# Reading a rhodanese surface through a nanobody's loops

One phenylalanine stands out on this site. It is the only aromatic side chain in a patch made mostly of lysines, glutamates, prolines and small residues. The patch belongs to a rhodanese domain-containing protein from Pseudomonadota, and the sequence shown may be one domain of it.

Target sequence: MRINSLLSLFALSALMAALPARAAEDTPNSIPGGTFVSVDQAKAQFDKGAVFVDARVAAEYAEKHIKGALNVPFKEEFPKVAKTGPGDKMDLGKLPADKNKVLVFYCNGSPCWKGYKGADQAIKAGYKKVSWFRDGMPAWEGKGLPTE

The binder is a nanobody, numbered sequentially along the chain shown, as is the target.

Starting nanobody: QVQLVESGGGSVQAGGSLRLSCAASGNISIISAYGWFRQGPGKEREGVASIRTGSGRTYYTDSVKGRFTISQDNAKNTIYLQMNSLKPEDTAMYFCAGWLMYETDDETEYLDEYWGRGTQVTVSS

Co-folded model of the target and the binder:
Amino acid sequence: MRINSLLSLFALSALMAALPARAAEDTPNSIPGGTFVSVDQAKAQFDKGAVFVDARVAAEYAEKHIKGALNVPFKEEFPKVAKTGPGDKMDLGKLPADKNKVLVFYCNGSPCWKGYKGADQAIKAGYKKVSWFRDGMPAWEGKGLPTE
Amino acid sequence: QVQLVESGGGSVQAGGSLRLSCAASGNISIISAYGWFRQGPGKEREGVASIRTGSGRTYYTDSVKGRFTISQDNAKNTIYLQMNSLKPEDTAMYFCAGWLMYETDDETEYLDEYWGRGTQVTVSS
């Protein structure tokens, strides 16, 4: 299959008209109503007492998570898409009741939509200070930052 | 080693119908769900419909409910998307996907994903 090399050559021609499906799979570097944070910016917020929210499944959280993070899994009806729908689920009751708390949502890095969608739902629920930590657990671990 | 091959795309007038097929081959016994996704011009990819291989339970995005039906034919290892009452907004590249997944009431985990190359659907007004 010559898809990658043909798509690269003809994607330059076709990008005048459309994006390839693979480019649509990664999470964005921004979030409406919230703040995108790098690993260094997430660490700065960690040092100031921000509440980290781990949107991954309980088994992943139990193995290792950002120190002090809450586990609030985001159930996705469809993977790898930004659009949410009625089949998506997150227990907002597990978030701090104070909607002025700084929340930092994360999951397993840039291909993982659970953290983005969790952050988006928190913003829509009225949380005022929501950060989207896109690079997530792999970046945090890669810098040797605190986990448990 | 799962292959998904879509067919049945094409051009149709608004109000018309098309049926997409997704032929699955290879190590498909590990697949626990199939779905149809679409990406329209200048839009992000979105989920359209999915079906659980064991229970047959189906899910649909709101914009297609009542118009589209996902189904499976286990004898032919083929997943269908029947699309009725088509609108210009349904114009998109349609992709078949399959995955091994873990699912409870509160969690999903998509362990492996397999994607077809897509089939174009164009709905003219």

The phenylalanine is the target's F78. Beside it run K75, E76 and E77 on one side and P79, K80 and V81 on the other, with K83, P86, K89 and K114 also at the site. In the starting model, the binder's framework residue F37 rests on F78, while its long third loop (CDR3) spreads over the charged residues nearby. Structures and outcomes alike are computed here, not measured, and whether any of these designs really binds is unknown.

Each trial changes the best design so far, called the reference.

## The acidic loop and K75

What happens with E to D at position 103 and T to W at position 108, both in CDR3?

Prediction: the pair ranks far worse, and the reference stays. E103 packs against the target's K75 and forms a salt bridge with it; D103 has no steady contact. T108 also packs on K75 and hydrogen-bonds to the backbone of E76. W108 packs on E76 instead, keeping only the backbone hydrogen bond to K114. Aspartate's shorter side chain may explain the lost salt bridge, but the two effects can't be separated.

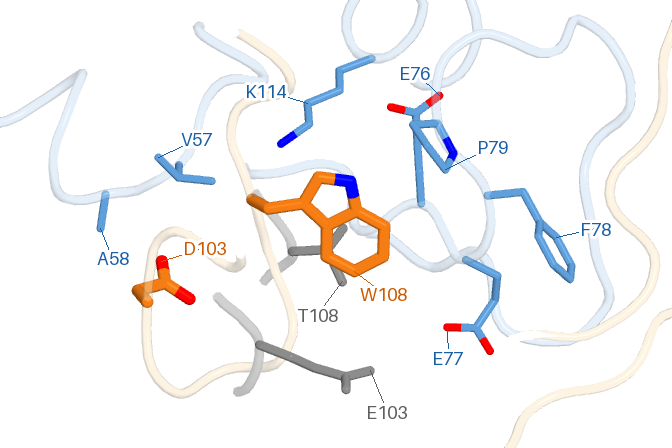
Close-up of T108W and E103D near the target's K114, E76 and V57, with old side chains gray, new ones orange and target residues blue. These views use one predicted model apiece and draw its polar contacts as dashes; the text follows the consensus of the predictions, so the two can differ.

What if two CDR3 acids become aromatic, with E to Y at position 103 and D to Y at position 106?

Prediction: a large loss, so neither substitution is kept. In the reference, E103 pairs with K75 and D106 forms a salt bridge with K89. The variant has no reliably modelled pose, so its new contacts can't be read. A plausible reason is that tyrosine lacks the negative charge that both lysines were paired with.

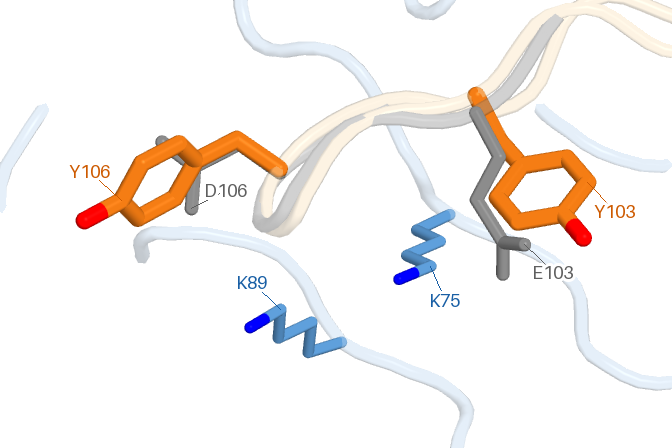
Close-up of D106Y and E103Y beside the target's K75 and K89.

Next, three CDR3 positions: E to K at 103, T to A at 108 and Y to D at 110. How does the combination fare?

Prediction: it scores far below the reference, which is unchanged. The starting side chains give a salt bridge to K75 from E103, contacts with K75 and E76 from T108, and packing on P79 from Y110, which also hydrogen-bonds to the backbone of E76 and E77. The model finds no dependable placement for the replacements. K103 would put a positive charge where E103 met a lysine, a likely problem, though the other two changes may matter as much.

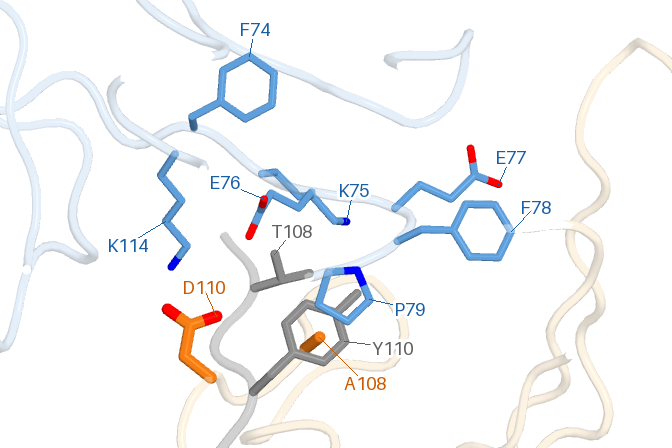
Close-up of Y110D and T108A, laid onto the earlier design's pose, near the target's K75, E76, E77 and P79.

## Around E77 and P79

What do S to D at position 50, in the second loop (CDR2), and Y to V at position 110 do together?

Prediction: the modelled interaction gets much weaker, and the reference holds. S50 only grazes F78 at this stage, whereas Y110 packs on P79 and reaches the backbone of E76 and E77. No trustworthy pose emerges for the variant. Valine has neither an aromatic ring nor a hydroxyl, which may cost those contacts, but D50 could also contribute.

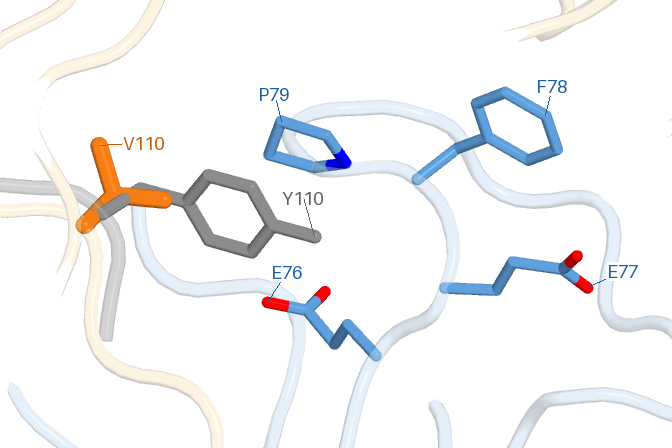
Close-up of Y110V, laid onto the earlier design's pose, near the target's E76, E77, F78 and P79.

How about A to K at position 33, in the first loop (CDR1), with Y to W at position 110?

Prediction: a gain, and both substitutions carry forward into a new reference. A33 had no steady contact; K33 forms a salt bridge with E77 and hydrogen-bonds to its backbone. W110 still packs on P79, adds packing on E76 and E77, and hydrogen-bonds to E76. Elsewhere, T108 stops packing on K75 and E109 loses its salt bridge with K114. The new pairing of opposite charges at E77 is a reasonable explanation, though W110 may share in it.

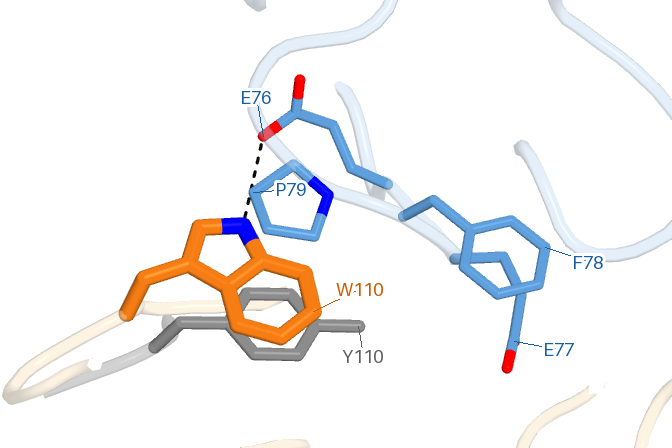
Close-up of Y110W near the target's E76, E77, F78 and P79.

Now S to T at position 32, in CDR1, joins T to I at 108 and E to Y at 109. Does the trio change the ranking?

Prediction: it ranks better, and all three become part of the reference. Position 32 has no steady contact before or after. T108 gives up hydrogen bonds to E76 and K114, while I108 packs on K75. E109 packed on V57 but sat close to E60, another negative charge; Y109 packs on V57 and A59. Easing that repulsion may help, although no single substitution can be credited. W110 keeps P79 but loses its contacts with E76.

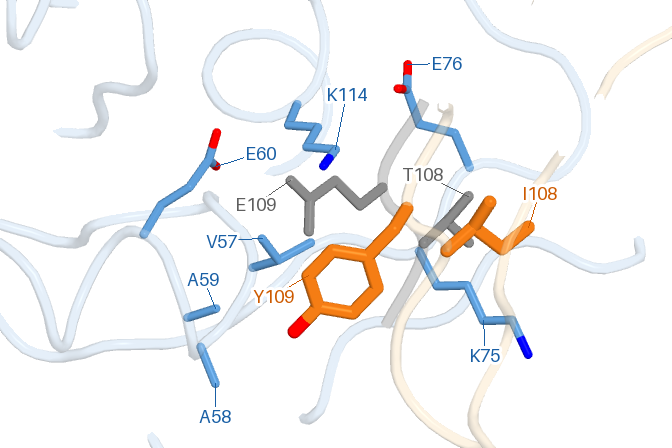
Close-up of T108I and E109Y near the target's V57, A59, E60 and K75.

## From V57 to the K80 corner

What follows from R to H at position 52 in CDR2, with E to W at 107 and E to Q at 113 in CDR3?

Prediction: a large loss, and the reference is retained. R52 forms a salt bridge with E77, and E113 does the same with K80 while packing on it. E107 packs on V57, A58 and P73 and hydrogen-bonds to the backbone of A58. The variant's pose is too uncertain to show what replaces these. Glutamine's lack of charge would remove the pairing with K80, one possible factor among three changes.

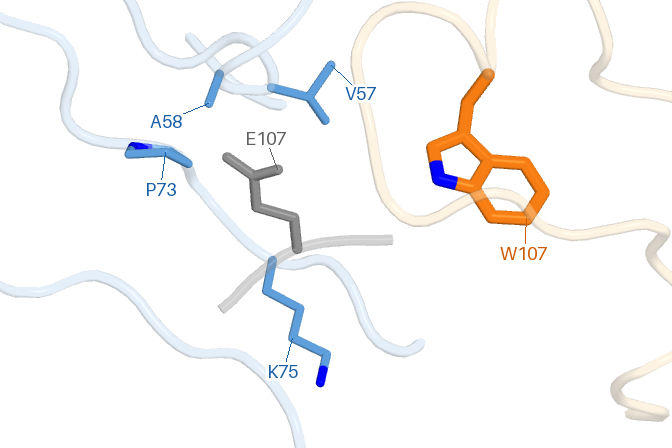
Close-up of E107W, laid onto the earlier design's pose, near the target's V57, A58, P73 and K75.

Can the interface take K to L at position 33, E to D at 103 and E to V at 113?

Prediction: this set scores far below the reference and is set aside. It touches three salt bridges: K33 with E77, E103 with K75, and E113 with K80. The model can't place the variant with confidence. Leucine and valine carry no charge, so at least two of those pairings should be lost, which probably contributes.

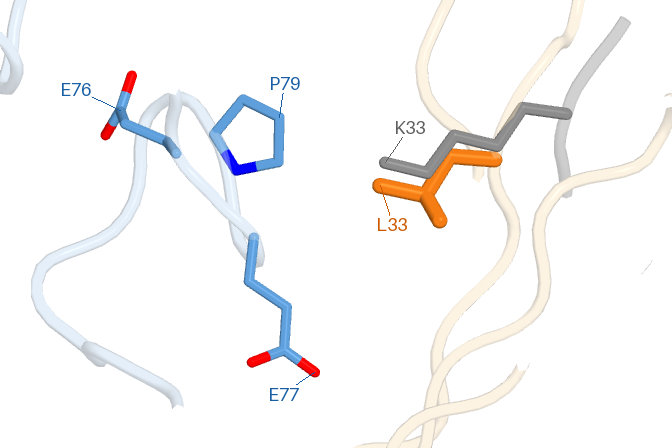
Close-up of K33L near the target's E76, E77 and P79.

What do S to K at position 50 and E to D at position 107 bring?

Prediction: the computed interaction weakens greatly, and neither change is adopted. In the current reference, S50 hydrogen-bonds to E77 and packs on F78, while E107 holds V57, A58 and P73. Again there is no settled pose to compare. D107 keeps the charge but is shorter, so it may not reach everything E107 does; K50's part remains unknown.

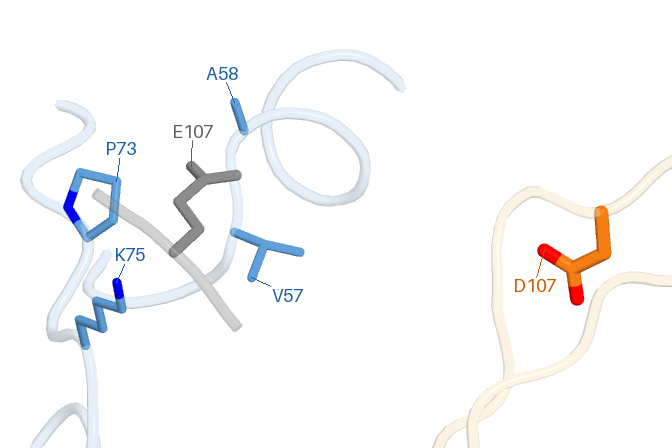
Close-up of E107D, laid onto the earlier design's pose, near the target's V57, A58, P73 and K75.

## The tip of the third loop

Three CDR3 neighbors change next: D to E at 105, E to V at 107 and I to Y at 108. What does the model make of them?

Prediction: far worse, leaving the reference as it was. The nanobody shifts on the target. Position 105 loses its backbone hydrogen bonds to K75 and K89, and V107 has no steady contact. Y108 does pack on K75 and hydrogen-bonds to the backbone of E76, yet D106 loses its salt bridge with K89. Valine can't replace glutamate's polar contact with A58, a likely part of the loss.

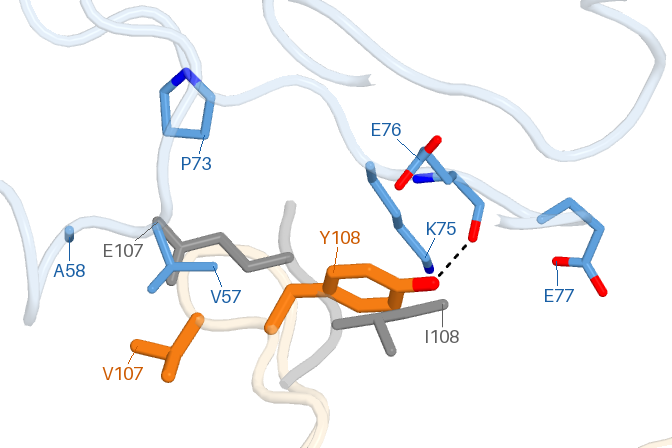
Close-up of I108Y and E107V near the target's V57, A58, K75 and E76.

What about D to G at position 106, I to L at 108 and Y to N at 109?

Prediction: a large drop, and the reference carries on unchanged. D106 pairs with K89, I108 packs on K75, and Y109 packs on V57 and A59. The variant gives no clear pose. Glycine has no side chain to pair with K89, which may matter, but the contacts can't divide the loss among the three.

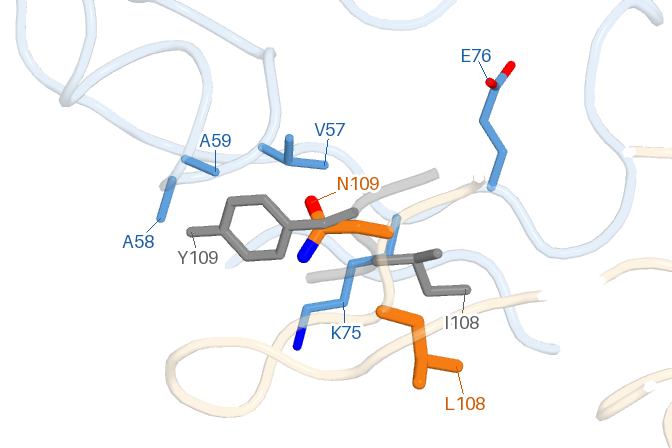
Close-up of I108L and Y109N near the target's V57, A59, K75 and E76.

How does the design respond to Y to R at position 109 and W to Y at position 110?

Prediction: a gain, and both substitutions enter the reference. R109 still packs on V57 but no longer on A59. Y110 keeps the packing on P79 and regains hydrogen bonds to the backbone of E76 and E77. E107 loses its packing on A58 and P73. The tyrosine hydroxyl's hydrogen bonding may account for some of the gain; the contacts give R109 no obvious advantage.

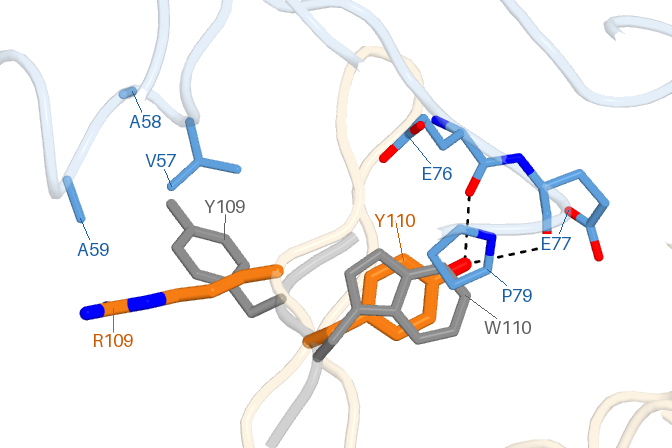
Close-up of W110Y and Y109R near the target's V57, A59, E76, E77 and P79.

## From K80 to P86

What if K goes to A at position 33 while E goes to D at position 113?

Prediction: the variant ranks worse, so the reference keeps both original residues. A33 has no steady contact, ending the salt bridge and hydrogen bond to E77. D113 keeps its salt bridge with K80 but no longer packs on it. Losing the charge pairing at E77 is the likelier cause, in line with the earlier gain that came with K33.

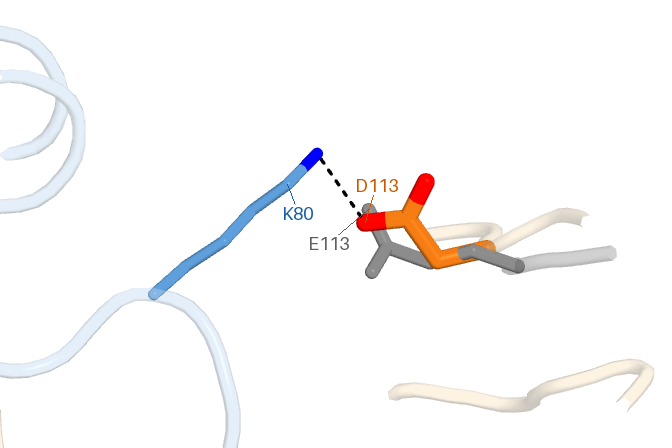
Close-up of E113D beside the target's K80.

What do K to R at position 33, Y to F at position 59 in CDR2, and I to L at position 108 do?

Prediction: a large loss, with nothing carried forward. R33 hydrogen-bonds to the backbone of E76 and E77 but lacks the salt bridge with E77. F59 stays on E77 and G87 but leaves P86, and L108 has no steady contact. The pose also shifts, and E103 loses its salt bridge with K75. Weaker charge pairing is a plausible cause, though the contacts don't assign it to one substitution.

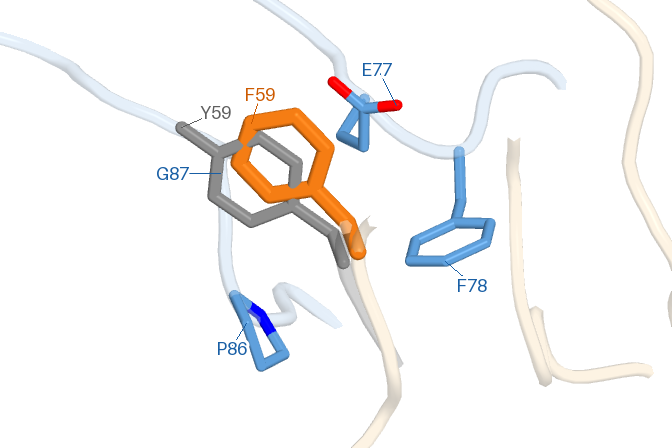
Close-up of Y59F near the target's E77, F78, P86 and G87.

## Positions 105 and 110, from K89 to P79

How do S to P at position 50 and Y to E at position 110 behave as a pair?

Prediction: they rank far below the reference, which stays. S50 contacts E77 and F78; Y110 packs on P79 and hydrogen-bonds to the backbone of E76 and E77. No firm pose is available for the variant. Glutamate at 110 would bring negative charge toward two target glutamates, a likely penalty, with P50 an added uncertainty.

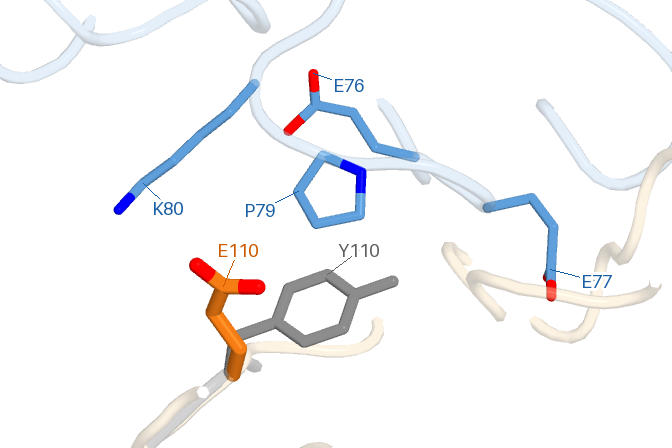
Close-up of Y110E, laid onto the earlier design's pose, near the target's E76, E77, P79 and K80.

What comes of D to P at position 105 with Y to D at position 110?

Prediction: much worse, and neither is kept. P105 makes no steady contact, losing the backbone hydrogen bonds to K75 and K89. As the nanobody shifts, D110 gains a salt bridge with the target's K114 but sits near E60 and E76, both also negative. E103 loses K75 altogether. Repulsion around D110 may contribute, as may the changed backbone at 105.

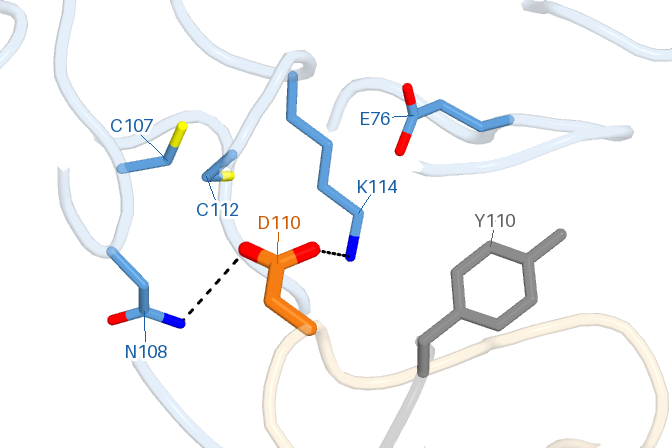
Close-up of Y110D, with the old binder laid onto the new pose, near the target's E76, N108, C112 and K114.

Do D to N at position 105 and I to V at position 108 alter the balance?

Prediction: practically no change, so the reference stays. N105 keeps its backbone hydrogen bond to K89 but not the one to K75. V108 still packs on K75, adds E76, and gains a backbone hydrogen bond to K114. Valine resembles isoleucine in shape and greasiness, which may be why this position copes.

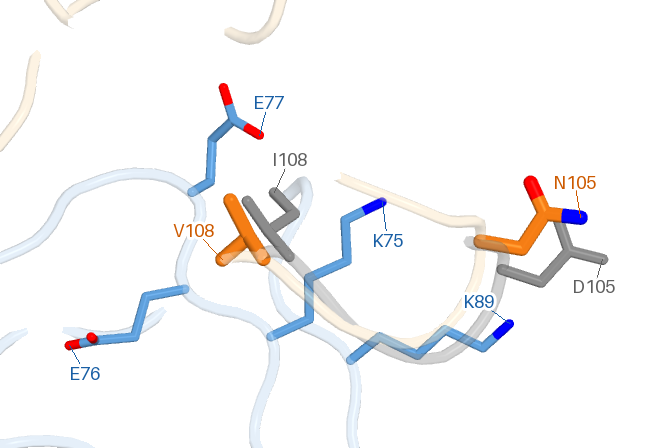
Close-up of I108V and D105N near the target's K75, E76 and K89.

And S to F at position 50 with Y to R at position 110?

Prediction: a large loss, and the reference is untouched. The contacts at stake are S50 with E77 and F78, and Y110 with E76, E77 and P79. The variant's pose can't be modelled reliably. Arginine is long and positively charged but has no aromatic ring to pack on P79, a possible reason; F50 may also disturb the fit.

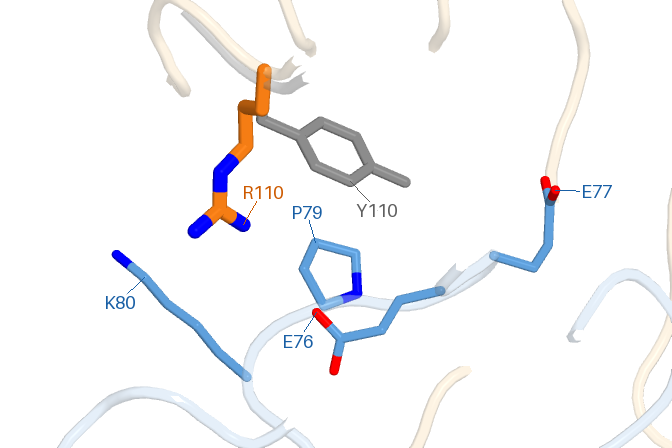
Close-up of Y110R, laid onto the earlier design's pose, near the target's E76, E77, P79 and K80.

## The best design and what this target wants

The best design is the reference set by the trial of R109 and Y110. It differs from the start by T32, K33, I108 and R109, with Y110 back to its original identity, and it is predicted to rank far better than the start.

Best design: QVQLVESGGGSVQAGGSLRLSCAASGNISIITKYGWFRQGPGKEREGVASIRTGSGRTYYTDSVKGRFTISQDNAKNTIYLQMNSLKPEDTAMYFCAGWLMYETDDEIRYLDEYWGRGTQVTVSS

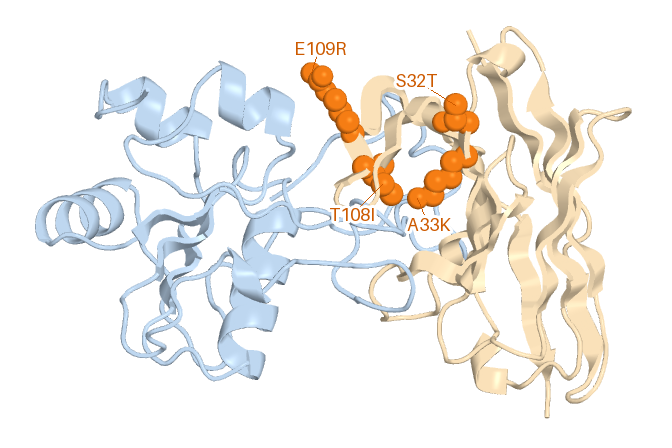
The whole final complex, with the target pale blue, the binder pale orange and the side chains that differ from the start as orange spheres.

The predictions favor matching this target's charges one by one. Position 33 does best as lysine, facing E77; alanine, leucine and arginine all come out lower, though always alongside other changes. Glutamate suits 103 opposite K75 and 113 opposite K80, and aspartate suits 106 opposite K89. Swapping these acids for neutral or positive residues never helps, and shortening 103 or 113 to aspartate doesn't either.

Position 110 wants an aromatic residue over P79. Tyrosine and tryptophan both appear in improved designs, while valine, aspartate, glutamate and arginine all accompany large losses. Glutamate is the best-supported choice at 107, near V57 and A58, since tryptophan, aspartate and valine each coincide with a large loss. At 108, isoleucine or valine against K75 looks suitable; leucine fares poorly, but only in company.

Some lessons are looser. Position 105 appears to work through its backbone, so proline is a risk, while asparagine is tolerated. Arginine at 109 is favored without a clear explanation. Serine at 50 is the safest choice by default, because every replacement there was paired with a change at 107 or 110. Framework contacts, including F37 on F78 and V81, R45 with the backbone of K80, and E46 with K83, are present in the final model but were never varied, so their importance is untested.